Changing a minibinder against an archaeal sterol carrier protein

Target, a sterol carrier protein from Archaea: MDKIEELVEKFNKRSSEDRKLYDDIKDLRRKIFINFKDNGKYYFYLENGKLAFVDPFDKPDIEIELEKDTFDKILNKELDALTAYITKKIIVRASLRDKLLISDLLK

Starting minibinder: NKKEAKKIFSEGLKIFKKVFEKVKKGELTKKDFKEFKKEFRKLIKKLKDKDDKKKLEEYQDNVEELVEEIEEEKKKEKEKQ

Predicted starting complex, target first:
């Protein structure tokens, strides 16, 4: 399974099982864009606590940019997401609230 | 050499993680933040390579920016209450 597909599965499973996370995000509506500088562009919508792949859109609420290898390492727990952020291996353009949410989700 | 530099970077990132957790909980004092900066400065001095020093200095700057952003947001939330 590709790691981008694994992200969606892990997020949705955690959202369904973690009452605190679900309560934090159930009312959020977010257009999410992940740009793999060397592997392509992926678009997601977060609504009702669920993350889904969607067709391309303009003006994301959350924009994430990184190399695919970096993303894979984060999901494999080989690279800490906070470390990636500090070292600028991941660029996140989002509100502080959404940045902290992303940090918790990639933990 | 490269092994020593990797160890120094790893130590720096561990210090950062501790600082980040404290600031998220609202437990980071001014004294803690000063001590963090002092510890980072010591690690930077241990590096031989100028590019490595600059890189670790950039990490410190990025940590400071993130901490300031979190503290400003918490201040704004407190003022709205």
């Amino acid at each position: 399974m590709d790691k981008i597909e694994e992200l969606v599965e892990k997020f949705n499973k955690r959202s369904s099982e973690d009452r605190k996370l679900y309560d934090d995000i159930k009312d959020l509506r977010r257009k999410i864009f992940i740009n793999f500088k060397d592997n392509g562009k992926y678009y997601f919508y977060l609504e009702n606590g669920k993350l889904a792949f969607v067709d391309p859109f303009d003006k994301p609420d959350i924009e994430i940019e990184l190399e695919k290898d970096t993303f894979d390492k984060i999901l494999n727990k080989e690279l800490d997401a906070l470390t990636a952020y500090i070292t600028k291996k991941i660029i996140v353009r989002a509100s502080l609230r959404d940045k902290l949410l992303i940090s918790d989700l990639l933990k | 050499n490269k092994k020593e530099a990797k160890k120094i970077f790893s130590e720096g990132l561990k210090i950062f993680k501790k600082v980040f957790e404290k600031v998220k909980k609202g437990e980071l004092t001014k004294k803690d933040f000063k001590e963090f900066k002092k510890e980072f400065r010591k690690l930077i001095k241990k590096l031989k390579d100028k590019d490595d020093k600059k890189k670790l200095e950039e990490y410190q700057d990025n940590v400071e920016e993130l901490v300031e952003e979190i503290e400003e947001e918490k201040k704004k939330e407190k003022e709205k209450q």

All structures and binding effects here come from computation, not experiment.

The starting binder is the first template, meaning the best design so far. What does p.Glu79Ala do in its third helix, where Glu79 has no steady contact with the target?

Prediction: The change is predicted to be neutral. Alanine makes no lasting contact either, and the template stays.

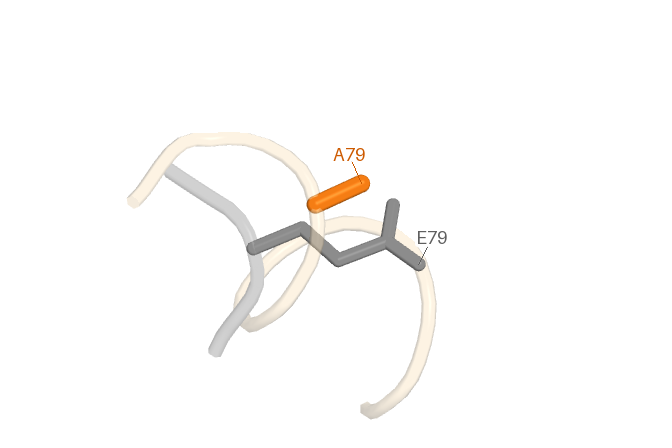
Close-up of p.Glu79Ala, with no target residue in range; close-ups show old side chains gray, new ones orange and target residues blue. Throughout, dashed lines are the polar contacts of just the one model drawn; a bond that most other predictions lack is treated as absent in the text.

What about p.Gln81Asn at the binder's tip, where Gln81 also lacks a steady contact?

Prediction: This too is predicted to be neutral and is not kept. The shorter amide likewise stays off the interface.

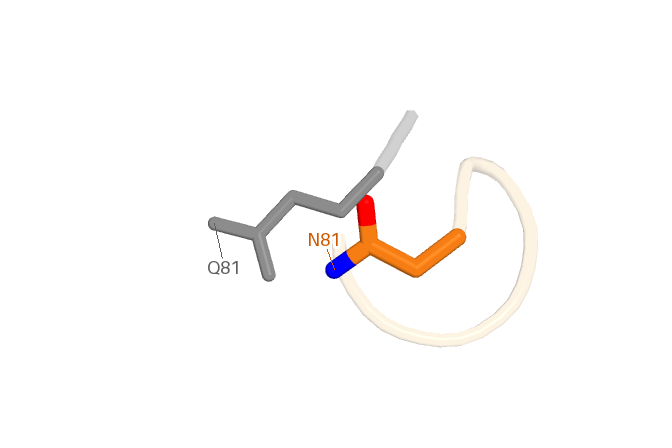
Close-up of p.Gln81Asn, with no target residue near enough to draw.

In helix 3, binder Val63, Leu66 and Glu73 rest against target Ile86, Tyr85 and Leu96, respectively. How do p.Val63Ile, p.Leu66Val and p.Glu73Lys fare together?

Prediction: The variant is expected to be a weaker binder and is dropped. It has no reliably modelled placement on the target, so contacts cannot explain the loss.

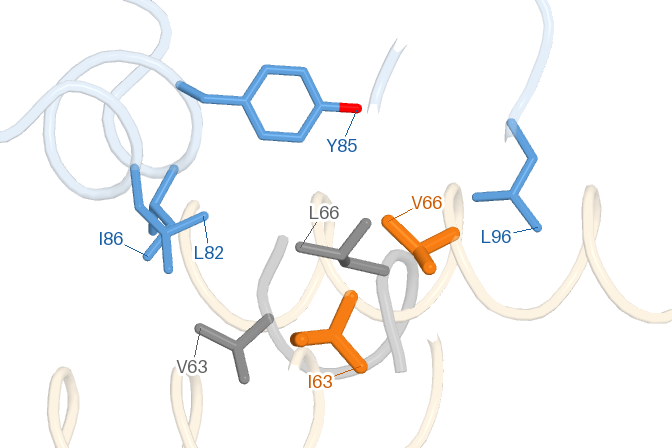
p.Leu66Val and p.Val63Ile with target Leu82, Tyr85, Ile86 and Leu96.

Binder Phe20, in helix 1, lies against target Leu82 and Leu100. What follows from p.Phe20Met?

Prediction: The swap is predicted to be neutral, leaving the template in place. Methionine keeps Leu82 but loses Leu100, so a flexible hydrophobic chain seems an adequate substitute here.

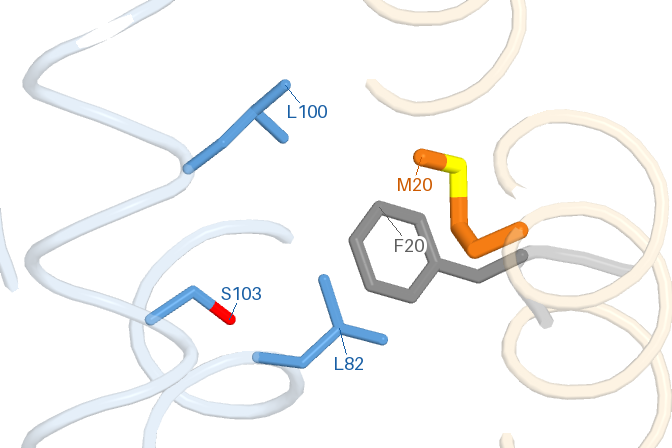
p.Phe20Met with target Leu82, Leu100 and Ser103.

Binder Lys75, in helix 3, has no steady target partner. Does reversing its charge with p.Lys75Glu matter?

Prediction: The reversal is predicted to be neutral and is not adopted. Glu75 finds no partner either, although binder Leu13 gains contact with target Ile86.

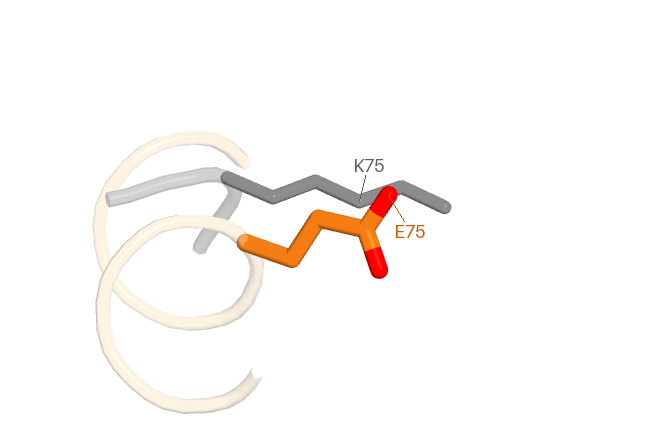
Close-up of p.Lys75Glu, with no target residue in range.

What happens with p.Leu56Met, p.Glu58Ser and p.Ile70Ala in helix 3? Of the old residues, only Ile70 steadily touches the target, at Leu96.

Prediction: This variant is expected to be a much stronger binder and becomes the template. Met56 stays off the interface, Ser58 grazes target Lys88, and Ala70 just brushes Leu96. Binder Phe16 gains target Tyr85, Val23 reaches Leu96, and Asn62 hydrogen-bonds to Lys88, while binder Val63 and Leu66 lose their contacts. Less bulk at position 70 may let the helices settle differently, but this variant cannot separate the changes.

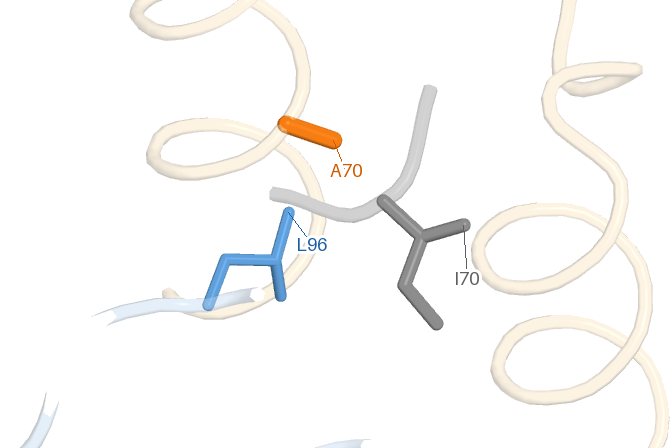
p.Ile70Ala with target Leu96.

Binder Phe16 (helix 1) touches target Leu82, Tyr85 and Ile86. In helix 3, Tyr59 covers target Ile86 and Thr87, and Asn62 hydrogen-bonds to Lys88 and the Ile86 backbone. What do p.Phe16Tyr, p.Tyr59His and p.Asn62Leu do?

Prediction: The set is predicted to be strongly deleterious and is discarded. Tyr16 loses Leu82, His59 loses Thr87, and Leu62 touches Ile86 without the hydrogen bonds. Binder Glu21 gains a salt bridge to target Lys107 and Ser58 a hydrogen bond to Lys88, but these apparently cannot offset the poorer fit around Ile86.

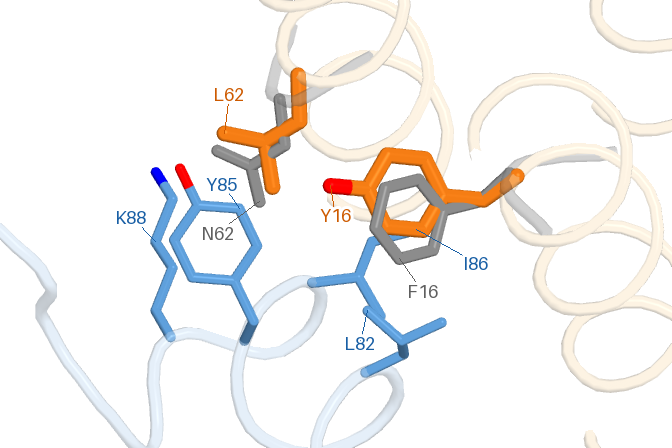
p.Phe16Tyr and p.Asn62Leu with target Leu82, Tyr85, Ile86 and Lys88.

What does p.Asn62Lys alone do at this site, where asparagine hydrogen-bonds to target Ile86 and Lys88?

Prediction: The change is predicted to be beneficial and enters the template. Lys62 gives up those bonds and lies along target Tyr85, Ile86 and Lys88. Its long carbon chain probably supplies useful packing, while its charged tip can remain in water.

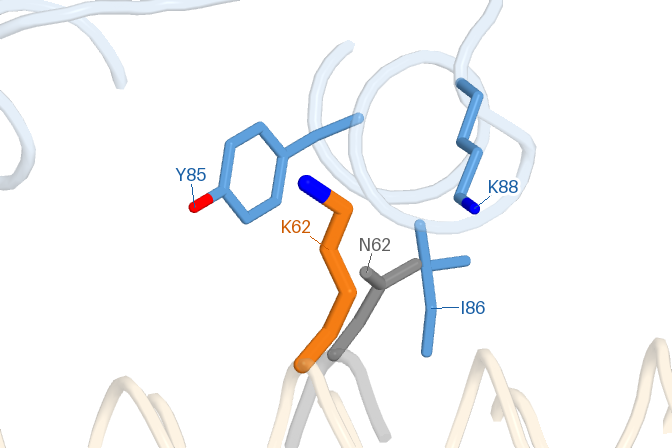
p.Asn62Lys with target Tyr85, Ile86 and Lys88.

Binder Phe16 contacts target Leu82, Tyr85 and Ile86, Phe20 contacts Leu82, Leu100 and Ser103, and Ala70 skims Leu96. How do p.Phe16Leu, p.Phe20Met and p.Ala70Val combine?

Prediction: A much weaker binder is expected, so the template stands. Val70 presses on Leu96, but Leu16 retains only Ile86, Met20 hardly reaches its partners, and binder Lys17 loses Leu82. Removing both rings may leave the hydrophobic patch poorly covered, although Met20 alone was tolerated earlier and Val70 could share the blame.

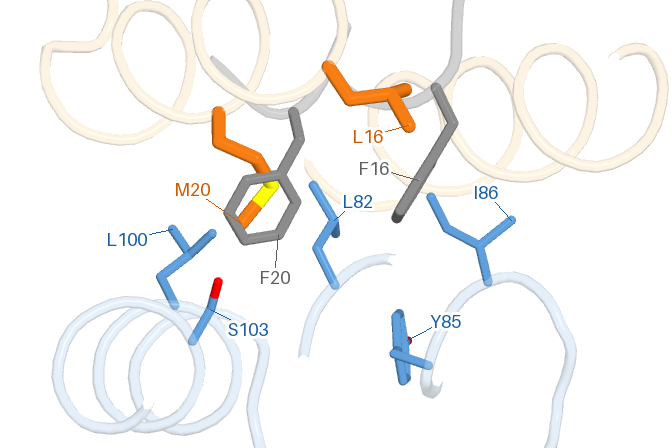
p.Phe20Met and p.Phe16Leu with target Leu82, Tyr85, Ile86, Leu100 and Ser103.

What comes of p.Tyr59Arg, p.Lys62Gln and p.Glu69Pro in helix 3? Tyr59 and Lys62 together cover target Tyr85 through Lys88, while Glu69 touches target Leu96 and forms a salt bridge with Lys99.

Prediction: The combination is predicted to be severely deleterious and is rejected. Gln62 keeps the packing and hydrogen-bonds to the Tyr85 backbone, but Arg59 loses Thr87 and Pro69 loses the salt bridge. Binder Leu13 and Glu73 also lose target Thr83 and Leu96, respectively. Proline may distort the helix, though its effect is not isolated.

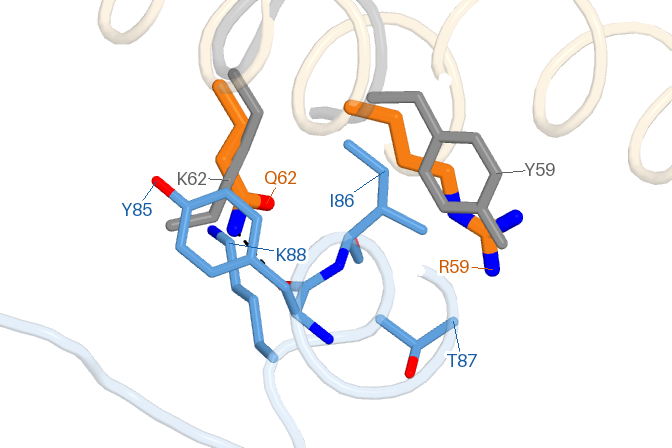
p.Lys62Gln and p.Tyr59Arg with target Tyr85, Ile86, Thr87 and Lys88.

In helix 1, binder Lys17 forms a salt bridge with target Asp80 and touches Leu82, while Lys24 pairs with target Asp104 near the like-charged Lys107. What if p.Lys17Arg and p.Lys24Tyr accompany p.Ala70Pro, where alanine grazes target Leu96?

Prediction: The variant is expected to be a far weaker binder and is set aside. Its position on the target is uncertain. A lost charge pair or a proline within helix 3 could be responsible.

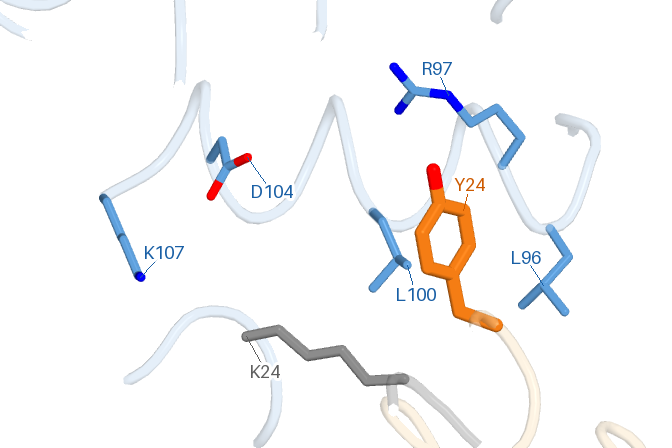
p.Lys24Tyr with target Leu96, Arg97, Leu100, Asp104 and Lys107.

Binder Leu13 (helix 1) touches target Thr83, Ser58 hydrogen-bonds to Lys88, and Glu69 meets Leu96 and Lys99. What is the effect of p.Leu13Ile, p.Ser58Phe and p.Glu69Arg?

Prediction: Together they are predicted to be neutral, and none is carried forward. Ile13 adds target Ile86, Phe58 leans on Lys88, and Arg69 keeps Leu96 without the salt bridge. Binder Lys17 gains a hydrogen bond to Thr83, while Tyr59 loses Thr87, Lys62 loses Lys88 and Glu73 loses Leu96. Gains and losses may cancel.

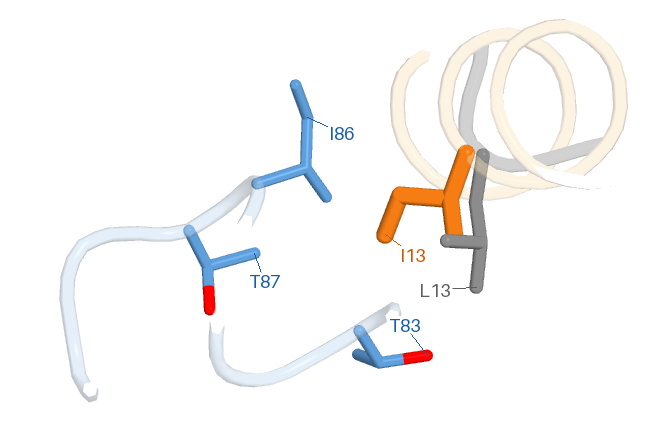
p.Leu13Ile with target Thr83, Ile86 and Thr87.

Binder Glu73 rests on target Leu96. How does p.Glu73Val compare?

Prediction: It is predicted to be neutral, so glutamate stays. Valine also touches Leu96, suggesting that this contact needs no charge.

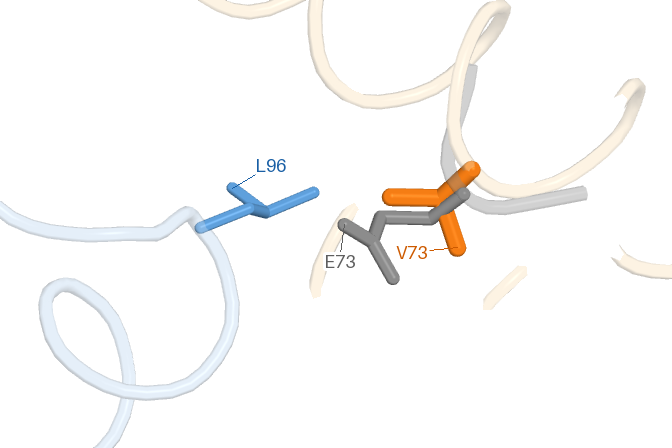
p.Glu73Val with target Leu96.

Binder Lys24 pairs with target Asp104, while Tyr59 and Lys62 span target Tyr85 through Lys88. Where do p.Lys24His, p.Tyr59Val and p.Lys62Trp lead?

Prediction: The result is expected to be a much weaker binder and is not kept. No dependable binding arrangement emerges, so the cause is unresolved, though both substitutions beside Ile86 markedly alter side-chain shape.

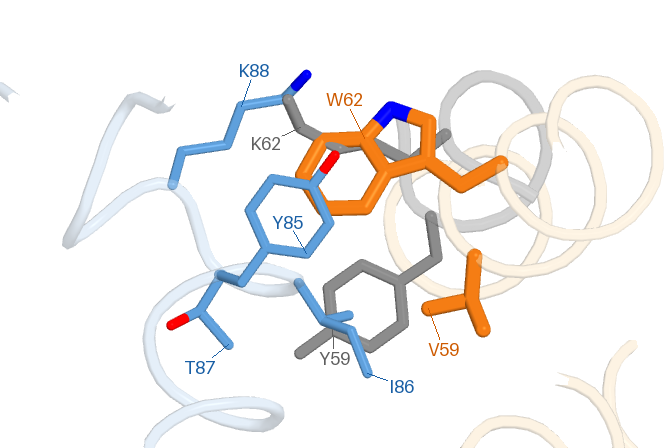
p.Lys62Trp and p.Tyr59Val with target Tyr85, Ile86, Thr87 and Lys88.

Binder Ala70 only brushes target Leu96. What does restoring the original residue with p.Ala70Ile do?

Prediction: The reversion is predicted to be deleterious, and alanine remains. Isoleucine also makes only glancing contact with Leu96, while binder Val23 gains target Leu100. The extra bulk seems to hinder the fit, suggesting that Ala70 contributed to the earlier large gain.

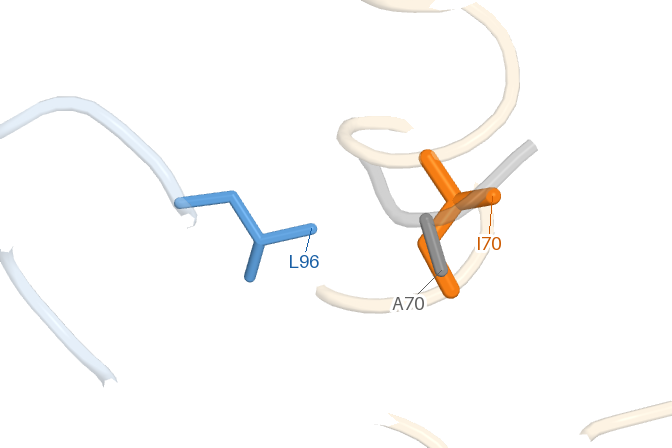
p.Ala70Ile with target Leu96.

Binder Glu69 lies against target Leu96 and pairs with Lys99. What does p.Glu69Thr bring?

Prediction: A weaker binder is expected, so the template is unchanged. Threonine loses the salt bridge and scarcely reaches Leu96. Since arginine was tolerated within a combined variant, side-chain length may matter as well as charge.

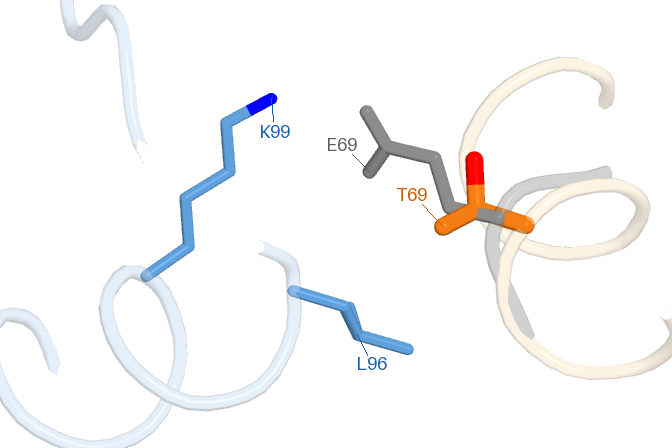
p.Glu69Thr with target Leu96 and Lys99.

Binder Leu13 sits against target Thr83. How does p.Leu13Met fare?

Prediction: The change is predicted to be deleterious and is dropped. Methionine keeps Thr83 and adds Ile86, so the contacts do not explain the loss.

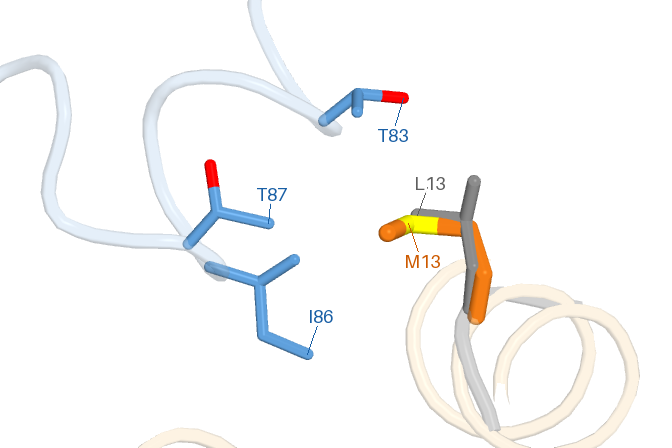
p.Leu13Met with target Thr83, Ile86 and Thr87.

What about p.Leu13Ile, again beside target Thr83, with p.Gly26Lys in a loop and p.Lys42Asp in helix 2, where neither old residue steadily contacts the target?

Prediction: This variant is expected to be a stronger binder and becomes the template. Ile13 still touches Thr83, and Lys26 and Asp42 remain off the interface. The contacts offer no explanation, and no single change can be credited.

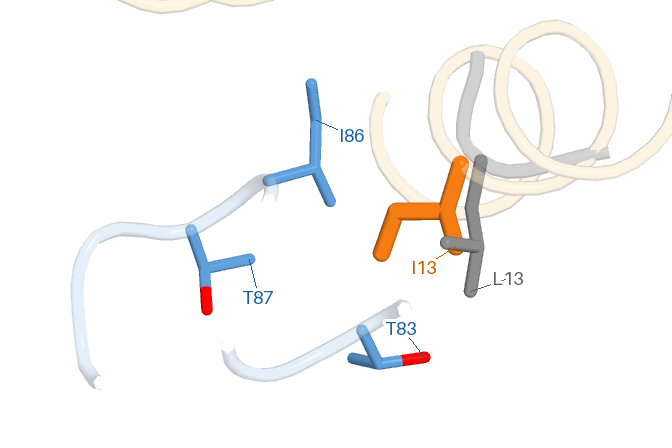
p.Leu13Ile with target Thr83, Ile86 and Thr87.

The best design carries p.Leu13Ile, p.Gly26Lys, p.Lys42Asp, p.Leu56Met, p.Glu58Ser, p.Asn62Lys and p.Ile70Ala. It has a confidently modelled interface and is expected to be a much stronger binder than the starting design.

Final minibinder: NKKEAKKIFSEGIKIFKKVFEKVKKKELTKKDFKEFKKEFRDLIKKLKDKDDKKKMESYQDKVEELVEEAEEEKKKEKEKQ

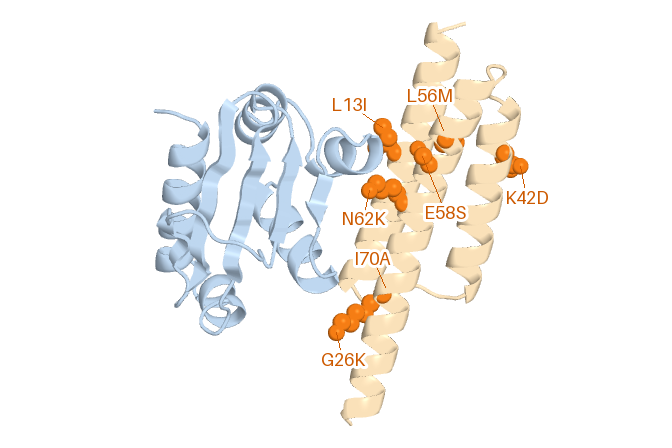
The final complex, with the target pale blue, the binder pale orange and side chains that differ from the start as orange spheres.

The predictions favor a binder whose first and third helices cover the target's hydrophobic Leu82, Tyr85, Ile86, Leu96 and Leu100. Binder Phe16, Phe20 and Tyr59 supply aromatic packing, although methionine was tolerated at position 20 in the starting design, and evidence for the other rings comes only from combined changes. Binder Ile13 meets target Thr83, and Val23 meets Leu96. Single changes support a long lysine at binder position 62, a small alanine at 70 and glutamate over threonine at 69, while 73 accepts glutamate or valine.

Around this patch, binder Lys17 and Glu69 complement target Asp80 and Lys99. Binder Lys24 is less certain, since it ends up near target Lys107 without its earlier salt bridge to Asp104. The predictions disfavor methionine at binder position 13, extra bulk at 70 and a short side chain at 69 and, more tentatively, proline in helix 3 or replacing Phe16 or Tyr59.